Designing a minibinder against a phosphoglycolate phosphatase

The target, phosphoglycolate phosphatase from Bacteriovoracaceae (possibly one domain of it): MKKLNVSGLIIFDHDGTLVNTNDHDYTLYSGMRELLQLLKLHGLHLSVWTARSNQSTTQSLARLDILDLFDDIYGHDDGAPKPNAMGLERLSAGYTKNQVLHIGDSRADIEGAQGFGIEVIAACWNNPNQVQNFMQKTSMVASSVDDCKEFIAKKFNLNFDTKK

The starting binder, a 78-residue minibinder: MSFSEEELKAKAEFYVKAILEKFPNIDLEGLTWEQAKAFWRYQFKRFGRLAGEDPEITDEELKLLAKFGMEEYRRRMQ

Co-folded model of the target and the binder:
Amino acid sequence: MKKLNVSGLIIFDHDGTLVNTNDHDYTLYSGMRELLQLLKLHGLHLSVWTARSNQSTTQSLARLDILDLFDDIYGHDDGAPKPNAMGLERLSAGYTKNQVLHIGDSRADIEGAQGFGIEVIAACWNNPNQVQNFMQKTSMVASSVDDCKEFIAKKFNLNFDTKK
Amino acid sequence: MSFSEEELKAKAEFYVKAILEKFPNIDLEGLTWEQAKAFWRYQFKRFGRLAGEDPEITDEELKLLAKFGMEEYRRRMQ
């Protein structure tokens, strides 16, 4: 069982959501490190659901100094890939579905999360031309990391201005 | 605080064996010391959760775990 004393889990996609993989040297999207640290400060658990391998993702997060913010990683070398919900089922073991939020930038993220029955934020800061498409699929479409932060605060009833 | 040096070395050796069985091509050589500590904190928590626990580790214990983990990794990758 993964959860002991925490009521919320956020499952991030890697490519196009956490990490800009279009660069030769992978970088975090602007504001992402600060957001992840803030989420941990408020007691949320974090995990990764990725089309990339678990191994490659573990190395990426380690090199970006954010690996120890995460509880677990599910990649294509762990089982059925997105949009099959196996990864979400495994990562969210021990949580009720209303405690879990997925954040991803692809159709597979949206379809997988909705098919599993959890809420999903469509992350559009890497690909803004997807905003209109995803607005037809989910009410939570984030054009920026700040938009994403606001959706998270509302879902988990958090006030980021007073906690640090 | 609750782990002896011997226990931390044994944990590191177990973690490295399990990690390399699942991820034989993992490359840890490029990590700075801070990144290595973060890596071993992640593994400590992950293996604890796999055992049904939510363990804590002090900064001093983590330094030893990370030292032993990197030493064992390097030894096996020779």

The site on the target runs from helical residues Asn54, Gln55, Thr58, Gln59, Ala62 and Arg63, past Leu67 and Phe70, to Ile73, with aspartates at 65, 68, 71, 72 and 78. Every structure and every verdict on binding here is computed, not measured. Each variant is built on, and compared with, the best design so far, called the template. All replacements are in the binder.

1. What follows from changing leucine 31 to aspartate? Predicted affinity decreases sharply. In the template this loop leucine rests against the target's Ala62, while the variant cannot be placed reliably. A charged carboxylate is probably a poor partner for alanine's nonpolar methyl group.

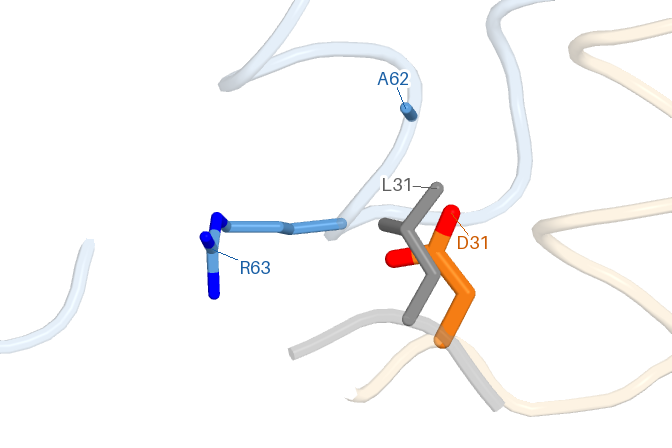
Leucine 31 to aspartate, overlaid on the template's pose, with the old side chain gray, the new one orange and target Ala62 and Arg63 blue. Each close-up shows one of several predicted models, with close polar atoms joined by dashes; the description keeps to bonds found in a majority of the models.

2. How does the loop replacement glutamate 53 to tryptophan fare? Predicted binding is weaker. Glu53 has no lasting contact with the target, yet with tryptophan the binder's placement becomes uncertain. The contacts do not explain this.

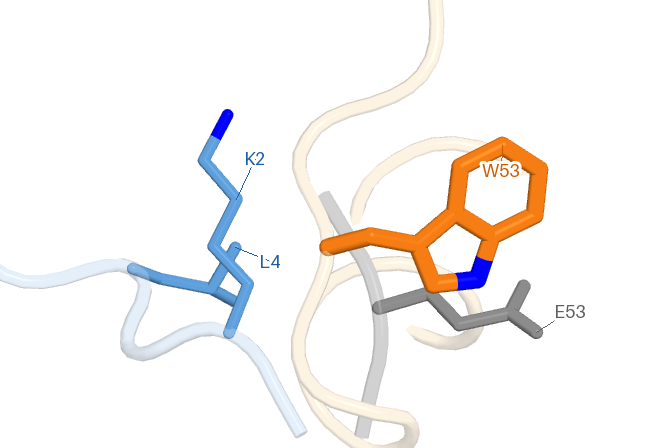
Glutamate 53 to tryptophan, with target Lys2 and Leu4.

3. What about glutamate 53 to lysine? Predicted affinity is essentially unchanged. Neither side chain engages the target, although elsewhere the binder's Gln35 loses its hydrogen bond to target Asp65. Since either charge is tolerated, tryptophan's difficulty may lie in its bulk or hydrophobicity.

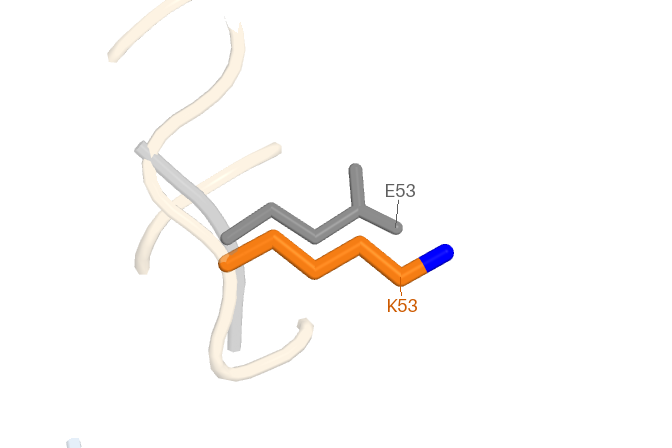
Glutamate 53 to lysine, with no target residue near enough to draw.

4. What happens on combining leucine 31 to asparagine, glutamine 35 to asparagine, alanine 38 to valine and arginine 41 to histidine? Predicted binding is much weaker, with no dependable model of the complex. In the template, Leu31 meets target Ala62, and on helix 2 Gln35 hydrogen-bonds to Asp65 and the Arg63 backbone, Ala38 touches Asp68, and Arg41 forms a salt bridge with Asp68. Lost greasiness, shorter reach, added bulk or lost charge could each matter, and their shares cannot be separated.

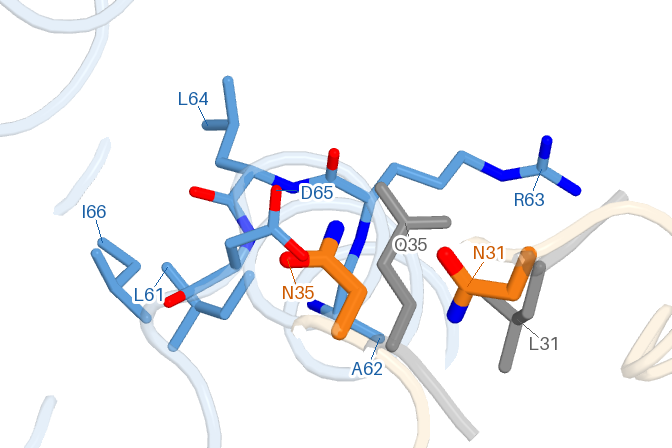
Glutamine 35 to asparagine and leucine 31 to asparagine, overlaid on the template's pose, beside target residues Leu61 through Ile66.

5. What is the effect of glutamate 34 to lysine, in helix 2? Predicted affinity increases greatly, and this variant becomes the template. Neither residue holds a steady contact, but the binder shifts. Its Ile19 now meets target Gln55, Ala38 meets Leu67, and Tyr42 hydrogen-bonds to Asn54. Meanwhile its Lys22 parts from Asp78, Phe23 from Asn54, and Ile26 from Gln55. A plausible inference is that positive charge suits the approach to this aspartate-rich surface better than negative charge.

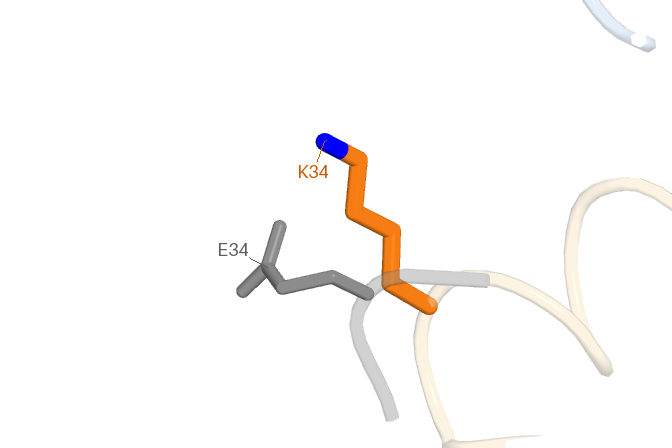
Glutamate 34 to lysine, with no target residue close enough to show.

6. How does glutamine 35 to glutamate compare? The result is far weaker predicted binding. Gln35 nestles against target Ala62, Arg63 and Asp65, hydrogen-bonding to the latter two, whereas the variant has no reliable placement. Glutamate has nearly the same shape, but it cannot donate a hydrogen bond and would probably be repelled by Asp65.

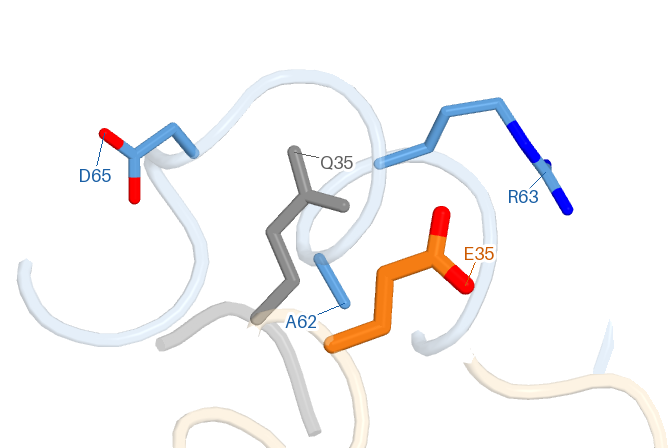
Glutamine 35 to glutamate, with target Ala62, Arg63 and Asp65.

7. What comes of arginine 49 to glutamate, in helix 2? Predicted affinity decreases steeply. In this template Arg49 forms a salt bridge with target Asp72, and after the replacement the binder's position is in doubt. Charge reversal likely turns attraction into repulsion beside the target's Asp71 and Asp72.

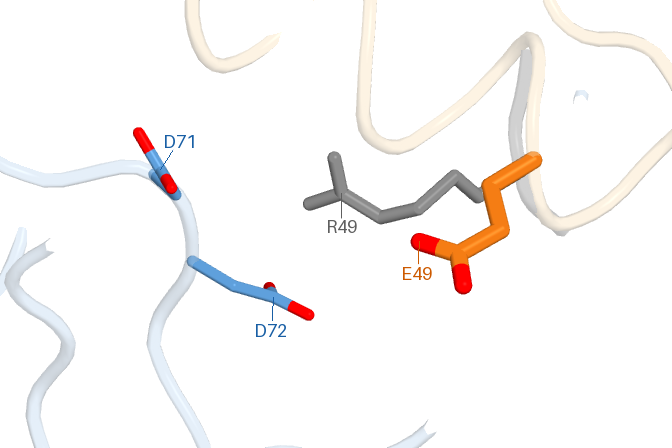
Arginine 49 to glutamate, overlaid on the template's pose, with target Asp71 and Asp72.

8. Does aspartate 54 to tyrosine make a difference? Predicted binding stays about the same. This binder loop position makes no sustained contact with the target as either residue, so the aromatic ring apparently finds nothing to grip.

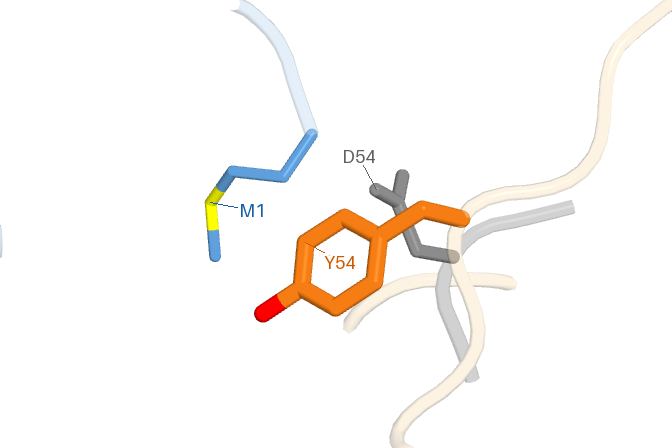
Aspartate 54 to tyrosine, with target Met1.

9. What does glutamine 35 to arginine do? Predicted binding becomes much weaker. Glutamine's hydrogen bonds to target Asp65 and the Arg63 backbone give way to an uncertain complex. Arginine could in principle pair with Asp65, but it may be too long for this spot, and it brings positive charge near target Arg63.

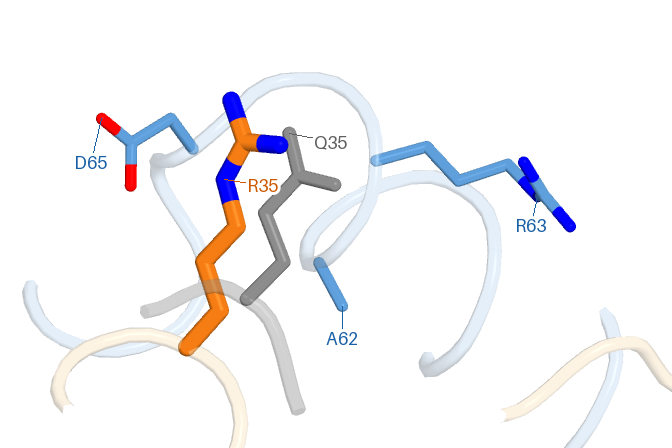
Glutamine 35 to arginine, with target Ala62, Arg63 and Asp65.

10. How does glutamate 56 to leucine turn out? Predicted affinity holds level. Neither side chain at this loop position stays in touch with the target, which is consistent with the little effect of trading charge for hydrophobicity.

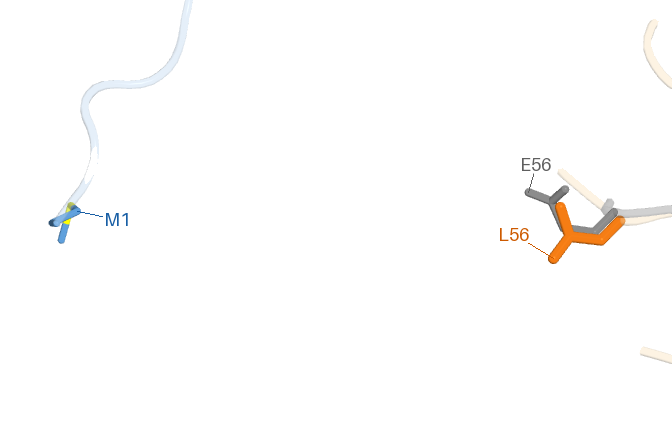
Glutamate 56 to leucine, with target Met1.

11. What results from glutamine 35 to leucine? Predicted affinity decreases by a wide margin. Leucine still lies against target Ala62 and Arg63, but it cannot make glutamine's hydrogen bonds and no longer meets Asp65. The binder shifts, so that its Ile19 and Phe23 leave Gln55 and its Asp27 loses a backbone hydrogen bond to Gln59. Its Phe23 regains Asn54 and its Lys22 regains Asp78, though close to the like charge of target Arg90. The replacements at 35 together suggest a need for a neutral hydrogen-bond donor of glutamine's length.

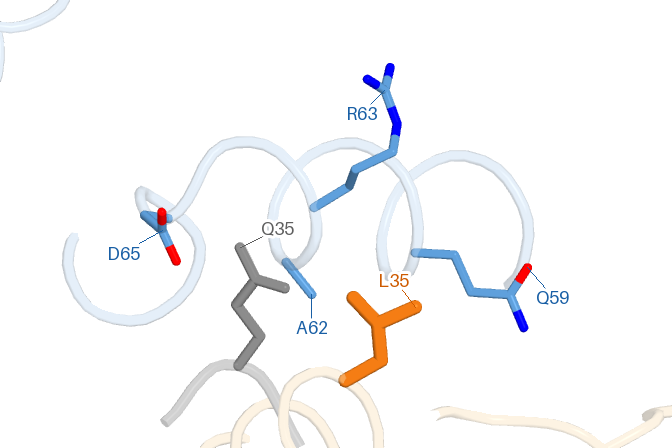
Glutamine 35 to leucine, with target Gln59, Ala62, Arg63 and Asp65.

12. What is the joint effect of isoleucine 26 to histidine, aspartate 27 to glutamine, arginine 41 to leucine and arginine 46 to tryptophan? Predicted binding is far weaker, and no trustworthy arrangement emerges. In the template's loop, Ile26 leans on target Gln59 and Asp27 makes a backbone hydrogen bond to it. On helix 2, Arg41 pairs with Asp68, while Arg46 pairs with Asp78 and hydrogen-bonds to Asn54. Removing these positive charges from an acidic site is a plausible cause, but no replacement can be singled out.

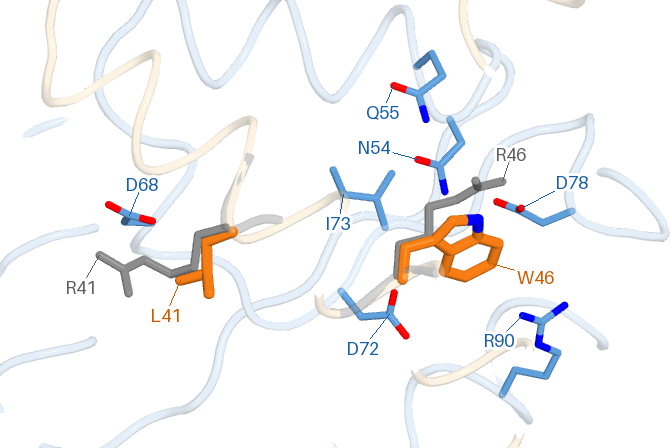
Arginine 46 to tryptophan and arginine 41 to leucine, overlaid on the template's pose, with target Asn54, Gln55, Asp68, Asp78 and neighbors.

13. What happens with alanine 38 to glycine, in helix 2? Predicted affinity increases, making this the new template. Ala38 sits against target Leu67, whereas glycine only grazes Asp68. The binder's Lys22 recovers its salt bridge with Asp78, Phe23 returns to Asn54, and Ile26 returns to Gln55. In exchange, its Ile19 leaves Gln55, and the hydrogen bonds from Gln35 to Asp65 and from Tyr42 to Asn54 disappear. Removing the methyl group may let the helix settle more comfortably, despite glycine's usual cost to helix stability.

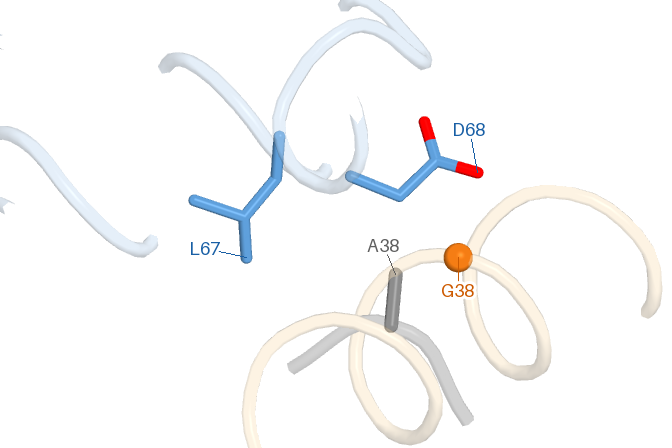
Alanine 38 to glycine, with target Leu67 and Asp68.

14. How do glutamate 13 to glutamine, phenylalanine 23 to methionine, glycine 30 to serine and tryptophan 40 to phenylalanine fare together? Predicted binding is stronger, and the template takes on all four replacements. In the loop, Phe23 touches target Asn54 and Gln55, while the more flexible methionine touches Gln55 and Thr58. Ser30 adds a hydrogen bond to target Arg63 where glycine had no contact, and the binder's Lys22 now rests on Asn54. Positions 13 (helix 1) and 40 (helix 2) have no steady contact before or after. The loop changes offer a possible explanation, but none is tested alone.

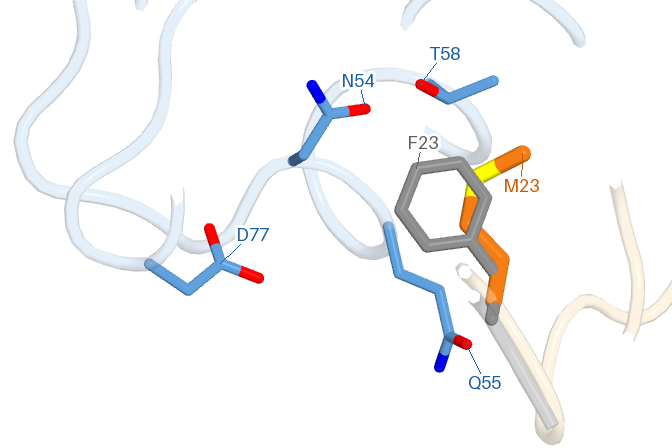
Phenylalanine 23 to methionine, with target Asn54, Gln55, Thr58 and Asp77.

15. What about serine 2 to lysine, near the binder's N-terminus? There is no appreciable change in predicted affinity, so the template stands. Neither residue engages the target, suggesting that extra positive charge helps only where it is suitably placed.

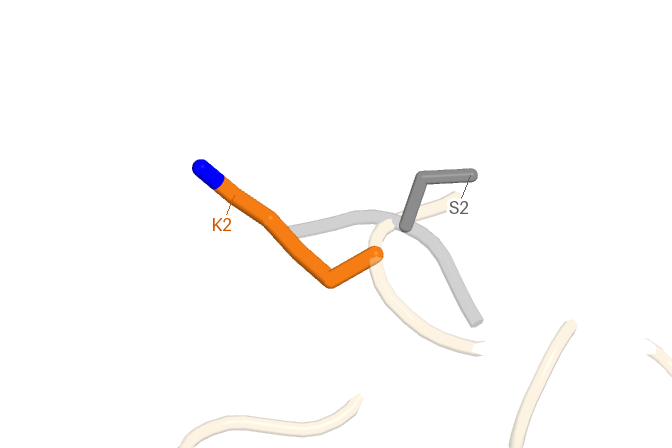
Serine 2 to lysine, with no target residue within drawing range.

The best design overall is variant 14: MSFSEEELKAKAQFYVKAILEKMPNIDLESLTWKQAKGFFRYQFKRFGRLAGEDPEITDEELKLLAKFGMEEYRRRMQ

It carries Gln13, Met23, Ser30, Lys34, Gly38 and Phe40. Its predicted binding is much stronger than that of the starting binder, and its interface is modelled with confidence.

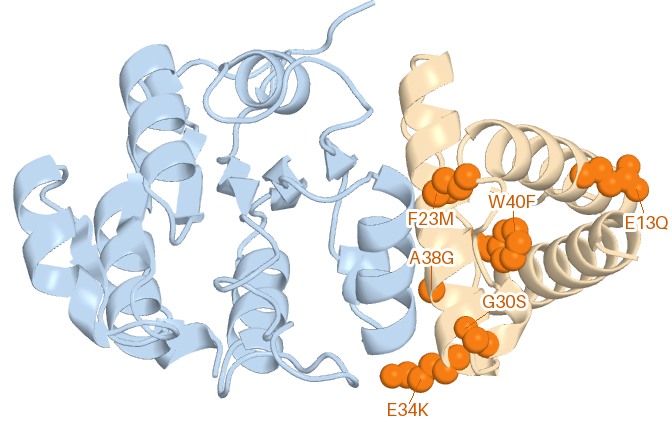
The whole final complex, with the target pale blue, the binder pale orange and side chains that differ from the start as orange spheres.

The predictions favor a binder that meets the target's aspartates with positive side chains. In the final model, binder Lys22 pairs with Asp78, Lys34 with Asp65, Arg41 with Asp68 and Arg49 with Asp71. Of these, only positions 34 and 49 are tested singly, and both prefer a basic residue to glutamate.

They also favor nonpolar contact, with binder Leu31 against target Ala62, Met23 and Ile26 along Gln55 and Thr58, and Phe39 and Tyr42 around Leu67. Binder position 35 is best left as glutamine, hydrogen-bonded to the Arg63 backbone, and 38 does better as glycine than alanine. In the loop, binder residues 25 to 27 make backbone hydrogen bonds to Gln55 and Gln59, while Asp27 and Ser30 engage Arg63.

The choices to avoid, by these predictions, are acidic residues at binder positions 31, 34, 35 and 49, arginine or leucine at 35, and tryptophan at 53. The replacements tried at 2, 54 and 56 leave predicted binding much as it is.